Designing a nanobody against an NTF2 fold protein

A tyrosine on a helix marks this site on an NTF2 fold domain-containing protein from Flavobacteriia. Around it lie other helical side chains, a loop carrying a lysine, and the start of the chain. The binder is a nanobody (VHH) of 123 residues. Every structure and outcome here is a model's prediction, and none has been tested by experiment.

The target sequence: MESPLIPKKENAIDYAENILFELYGKEKIQYEKPYQIHLICDYWIMTGTLPKGMKGGTFELVFDSWNGKILILKHGK

The starting nanobody: QVQLQESGGGLVQAGGSLRLSCAASERTLSLYTVGWFRQAPGREREFLAQINLLFGKIYYAESVKDRTTISRDNAKNTVYLEMNNLNADDTGIYFCAAGLGLVLGRSDDYDYWGQGTQVTVSS

Here is the predicted structure of the unmutated complex.
Amino acid sequence: MESPLIPKKENAIDYAENILFELYGKEKIQYEKPYQIHLICDYWIMTGTLPKGMKGGTFELVFDSWNGKILILKHGK
Amino acid sequence: QVQLQESGGGLVQAGGSLRLSCAASERTLSLYTVGWFRQAPGREREFLAQINLLFGKIYYAESVKDRTTISRDNAKNTVYLEMNNLNADDTGIYFCAAGLGLVLGRSDDYDYWGQGTQVTVSS
Repeated sequence: MESPLIPKKENAIDYAENILFELYGKEKIQYEKPYQIHLICDYWIMTGTLPKGMKGGTFELVFDSWNGKILILKHGK
Repeated sequence: QVQLQESGGGLVQAGGSLRLSCAASERTLSLYTVGWFRQAPGREREFLAQINLLFGKIYYAESVKDRTTISRDNAKNTVYLEMNNLNADDTGIYFCAAGLGLVLGRSDDYDYWGQGTQVTVSS
């Protein structure tokens, strides 16, 4: 494989959103924008933002840019 | 937790076809990549095919792509493997597996495994 399957930020957001929307619901995840997303050592690392005044946590999603293998997928309260 | 159950194995004549099912329980496969593997006695487990059920991405092992089809029925939470033109080298235990990712060609990338179903090809 000569290039990553998920090479750019926009690809990573699209991949991540489809997973998060299916698992947690589109409205819930949209409420946790803006996203923090970074490519570090071939892994995409993405977190949400907890809306002001809300308790609990937001999501954390880490996946391999080359093949999309998900290493971390969790959500706070 | 994903519990997987293969079915459809058995004795098949050379030149015939196999059609295997991988049914999941306790959780929908909608986020998962489902893969098929096989293992002949004395050999390493061999990747055959996979399908990512969220994005629809399909990938076949080069050695079998010309005679193999992977498909799904979301309503039944089931993935299927069809392989035609069987020969003795196709004899083995066939496993389905599930993992989270887009293209998971290696057995180490799959988190949940079925028990396997025996396919025996006779002349």

Numbering runs sequentially along each chain, without an antibody scheme. At the outset, the binder's CDR1 and CDR2 face the target's helix around Y15, while CDR3 follows the target's loop from N67 to I70. Each step is compared with the reference, the best design so far.

Would you expect L31I, in CDR1, to loosen the binder's hold? No, the predicted hold tightens. Like leucine, isoleucine rests against the target's I19, E22 and L23, but its earlier branch may seat the loop differently. The binder's S30 loses a hydrogen bond to target E22, while its K57 and L102 gain contacts with target L5 and I6, respectively. This becomes the reference.

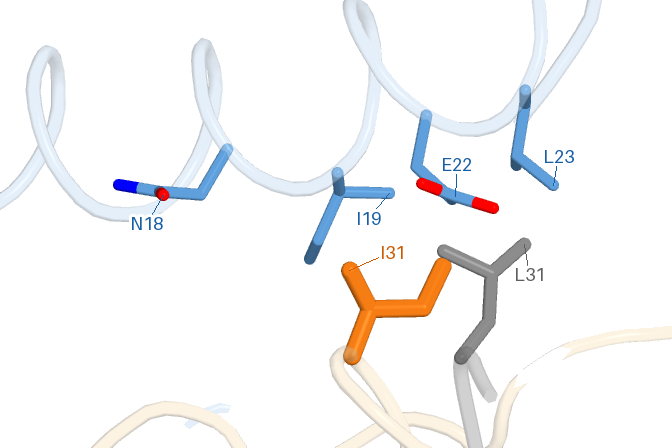
L31I beside target N18, I19, E22 and L23, with the old side chain gray, the new one orange and the target's residues blue. These views use one predicted model apiece and draw its polar contacts as dashes; the text counts only contacts that most of the models share.

Up, down or flat: where does G101N, in CDR3, send predicted binding? Sharply down. Glycine only grazes the target's Y15, N67, G68 and K69, yet asparagine leaves the model unable to place the binder reliably. There may be no room for a side chain.

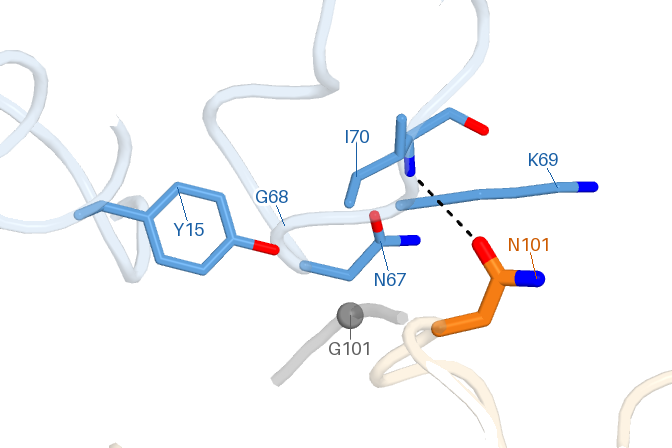
G101N with target Y15 and N67 to I70.

Does L104F, in CDR3, leave affinity intact? No, computed affinity drops steeply. Leucine lies against the target's K69, whereas phenylalanine meets N67. Two backbone hydrogen bonds disappear, from binder L100 to target I70 and from binder L102 to target N67, suggesting that the ring pushes CDR3 out of alignment.

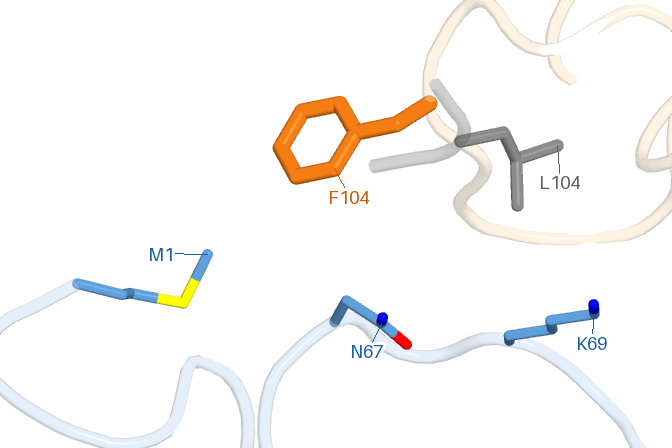
L104F with target M1, N67 and K69.

Is F55Y, in CDR2, enhancing, neutral or detrimental? Enhancing, by prediction. The ring stays against the target's Y15, and the residue now hydrogen bonds to target D14 and the backbone of Y15. The added hydroxyl probably suits this polar edge of the helix. Y55 joins I31 in the reference.

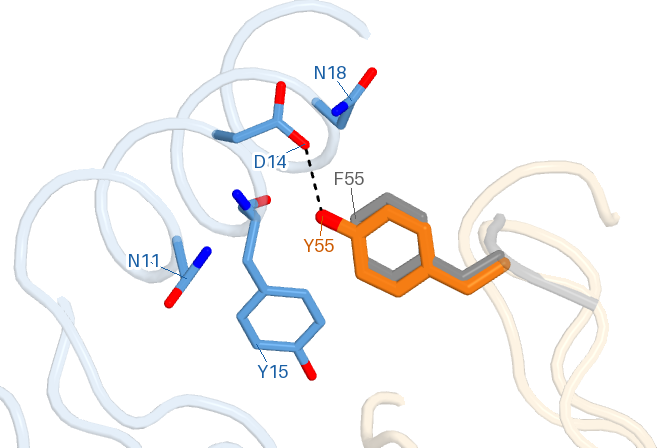
F55Y with target N11, D14, Y15 and N18.

Would the reversal I31L now help the binder or hinder it? It hinders it badly, in the model. Isoleucine's contacts with target I19, E22 and L23 give way to no dependable pose. Leucine did support a pose in the starting design, so the contacts do not explain a loss this large.

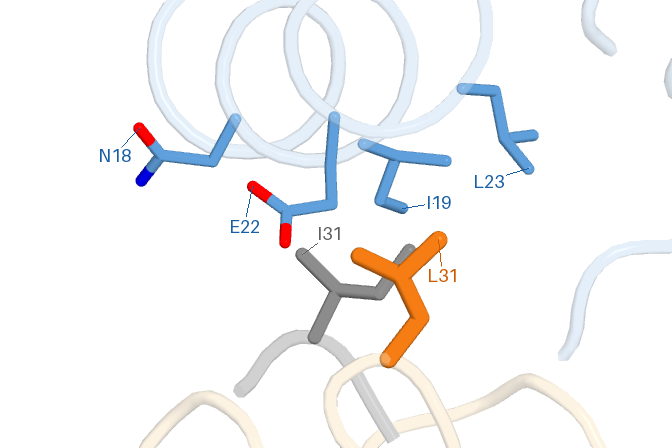
I31L with target N18, I19, E22 and L23.

Would you expect Y55L with G101P to weaken the hold? Yes, the predicted hold is much weaker, and the binder's placement is uncertain. Leucine cannot make tyrosine's side-chain hydrogen bonds at the target's helix, and proline constrains the CDR3 backbone. Either could be responsible.

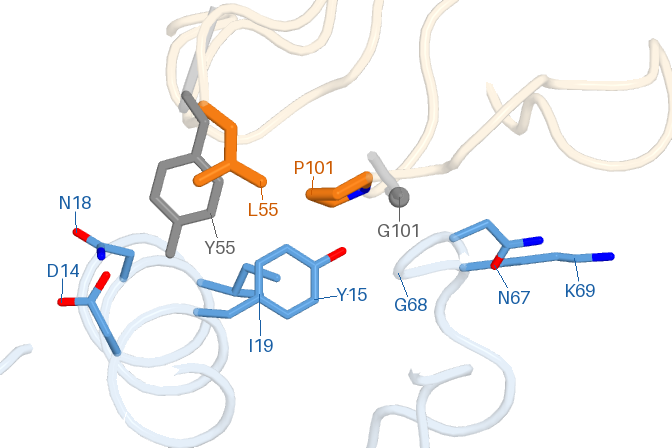
Y55L and G101P laid onto the earlier design's pose, near target D14, Y15 and N67 to K69.

Do L100F and D109I, both in CDR3, move binding up, down or nowhere? Far down, as computed, with no trustworthy pose. L100 touches the target's I70 and bonds to its backbone, while D109 forms a salt bridge with target K69. Isoleucine cannot pair with that charge, though the new ring may also contribute.

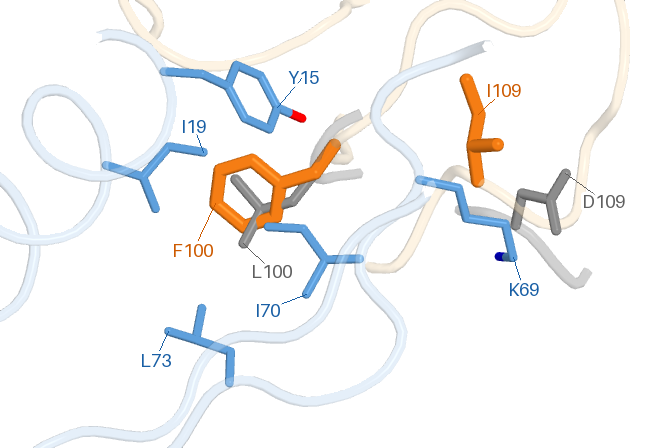
L100F and D109I with target Y15, I19, K69, I70 and L73.

Does affinity survive T28G, in CDR1? Yes, predicted affinity is about the same. Threonine's contact with the target's E22 fades, and binder Y55 trades its hydrogen bond to the target's Y15 backbone for one to N18. The threonine side chain seems dispensable, but the reference keeps it.

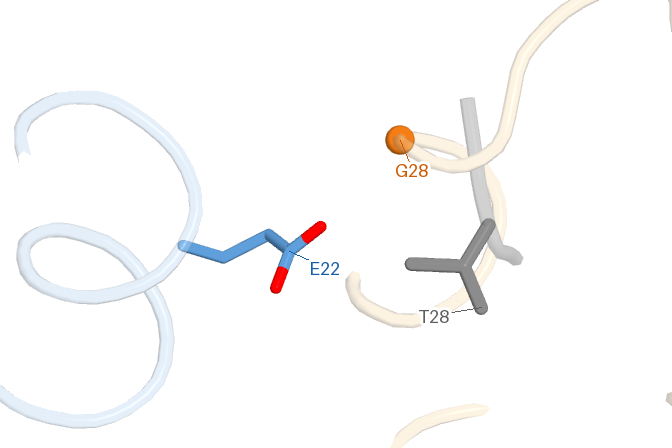
T28G beside target E22.

How would you classify I31Y: enhancing, neutral or detrimental? Strongly detrimental in the prediction, with no reliable placement. Tyrosine may be too bulky for isoleucine's seat among target I19, E22 and L23, although the leucine result suggests that shape matters too.

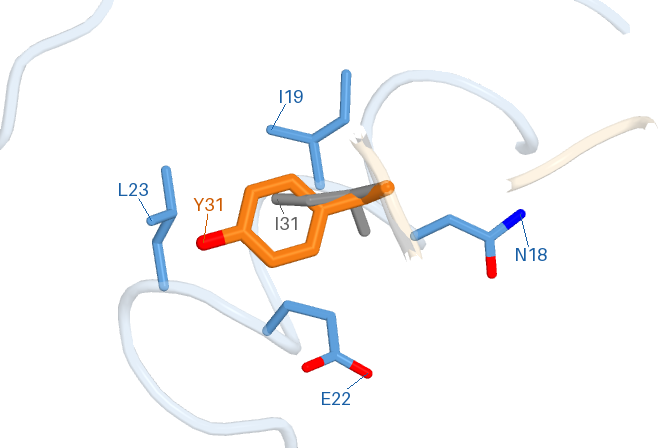
I31Y with target N18, I19, E22 and L23.

Would Y59R in CDR2, together with L100E, make a worse binder or a better one? A much worse one, the model predicts, and it settles on no convincing pose. Y59 has no lasting target contact, whereas glutamate at 100 puts a charge beside the target's nonpolar I70. That makes L100E the likelier cause, though it is not tested alone.

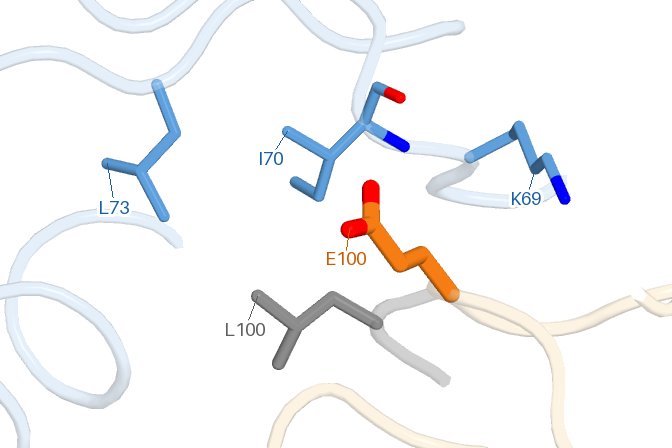
L100E with target K69, I70 and L73.

Should G101K loosen the hold? Yes, greatly, according to the model, which finds no credible pose. Like asparagine, lysine may crowd the gap between the target's Y15 and its loop, or disfavor a backbone shape that glycine allows.

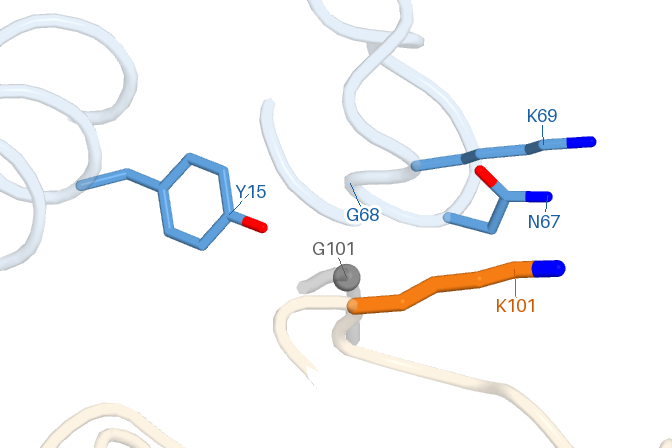
G101K with target Y15, N67, G68 and K69.

Up, down or flat for L102D with D109Y, both in CDR3? Predicted binding goes far down, and the pose becomes uncertain. Aspartate brings a charge to where leucine nestles among target L5, I6 and Y15, and tyrosine removes the salt bridge partner of target K69. Their effects cannot be separated.

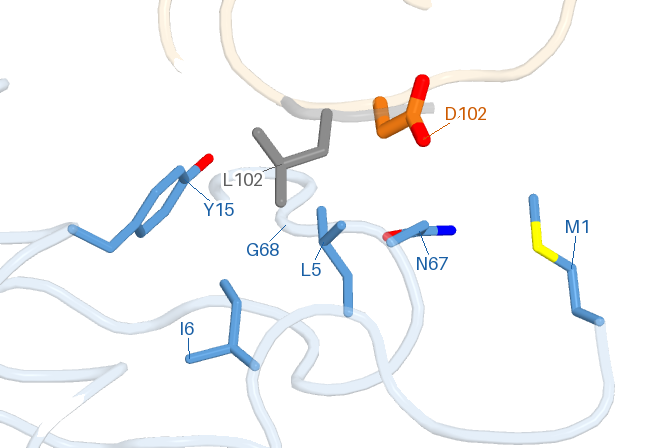
L102D with target M1, L5, I6, Y15, N67 and G68.

Do K57W in CDR2 and V103H in CDR3 leave affinity as it was? No, predicted affinity increases. Tryptophan keeps lysine's contact with the target's L5, offering it a broader nonpolar face. Histidine gives up valine's contact with L5 and leans on target M1 and N67, preserving the backbone hydrogen bond to N67. Either or both may help, and both enter the reference.

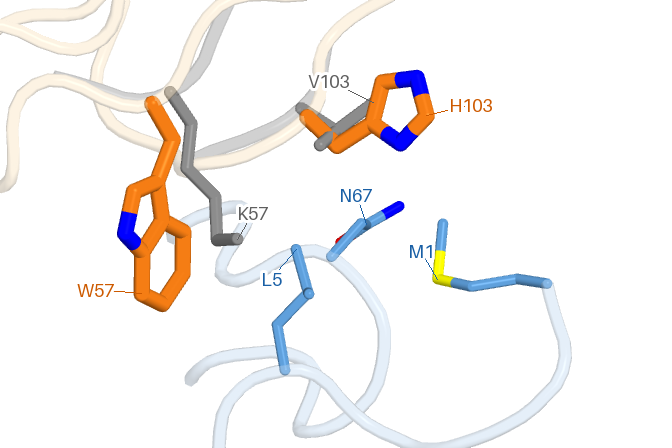
V103H and K57W with target M1, L5 and N67.

Is Y55F with L100Y enhancing, neutral or detrimental? Detrimental, as modelled. Y100 keeps its backbone bond to target I70 and reaches further, to I19, L23 and L73. But F55 loses tyrosine's hydrogen bonds and only brushes target D14 and Y15, while binder L102 and H103 each lose a contact with the target's loop. The extra reach apparently does not compensate.

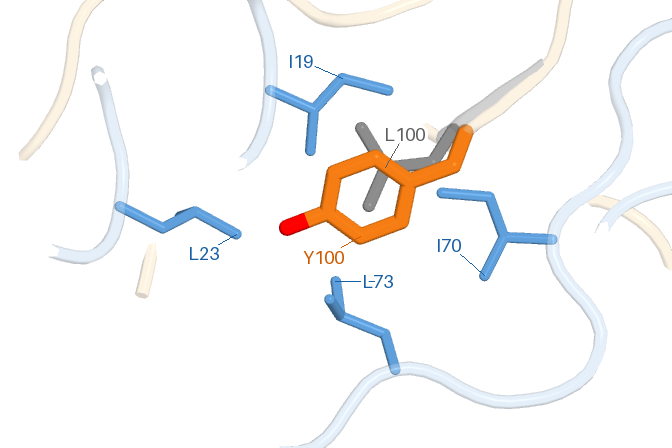
L100Y with target I19, L23, I70 and L73.

Would pairing I31A with L100Y give a stronger binder or a weaker one? A weaker one, by prediction. Y100 again spreads across target I19, L23, I70 and L73, now without the backbone bond. Alanine hardly reaches target I19 and E22, though binder S30 regains its hydrogen bond to E22. Neither pairing shows what L100Y would do alone.

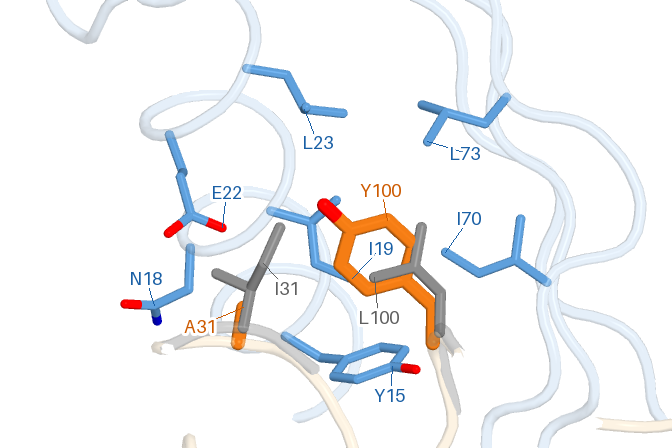
L100Y and I31A with target Y15, N18, I19, E22, L23, I70 and L73.

Would you expect T28Y with H103L to loosen the hold? Yes, the computed hold loosens greatly. Y28 finds no steady partner, and L103 keeps the backbone bond to target N67 but shifts its other contacts from M1 and N67 to K69. Binder Y55 also loses its hydrogen bonds, and W57 leaves target L5. The disturbance reaches CDR2, but cannot be assigned to one mutation.

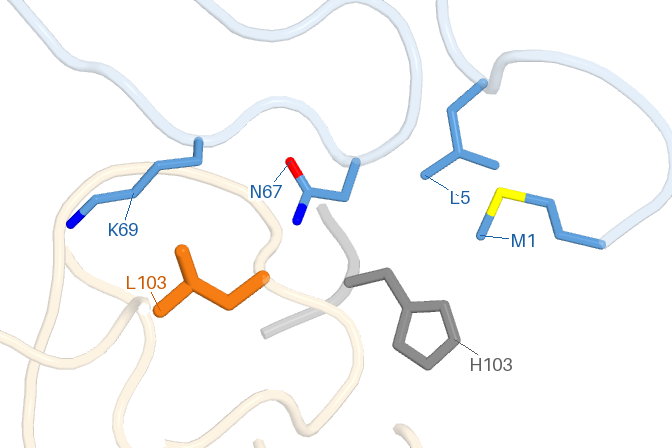
H103L with target M1, L5, N67 and K69.

Do L100D and G101M take binding up, take it down or leave it flat? Far down in the prediction, with no dependable pose. Aspartate puts a charge beside target I70, and methionine replaces a glycine whose backbone now hydrogen bonds to target Y15. Both mutations plausibly hurt.

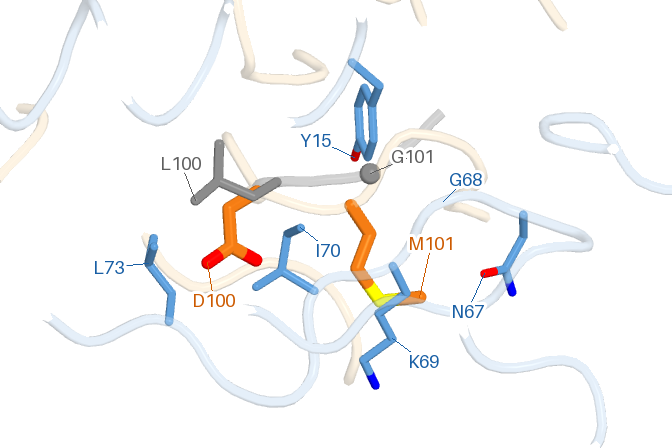
L100D and G101M laid onto the earlier design's pose, near target Y15, N67 to I70 and L73.

The best design overall carries L31I, F55Y, K57W and V103H. It is predicted to bind far better than the start, with a confidently modelled interface.

Its sequence: QVQLQESGGGLVQAGGSLRLSCAASERTLSIYTVGWFRQAPGREREFLAQINLLYGWIYYAESVKDRTTISRDNAKNTVYLEMNNLNADDTGIYFCAAGLGLHLGRSDDYDYWGQGTQVTVSS

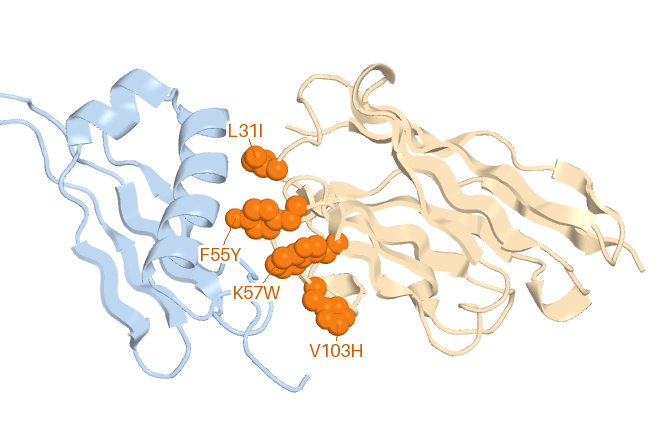
The whole final complex, with the target pale blue, the binder pale orange and the side chains that differ from the start as orange spheres.

Along this target's helix, the predictions favor isoleucine at binder position 31, against I19, E22 and L23, and tyrosine at 55, where it meets Y15 and hydrogen bonds to D14. Near the start of the target chain, they favor the binder's W57 and H103 as a pair, against L5 and M1.

Along the target's loop, they favor a CDR3 that keeps its backbone bonds to N67 and I70, with glycine at 101 and leucine at 104. Leucines at 100 and 102 and an aspartate at 109, facing target K69, also look worth keeping, though these were changed only in combination. The predictions argue against side chains at 101, leucine or tyrosine at 31 and phenylalanine at 104, and less directly against acidic residues at 100 or 102.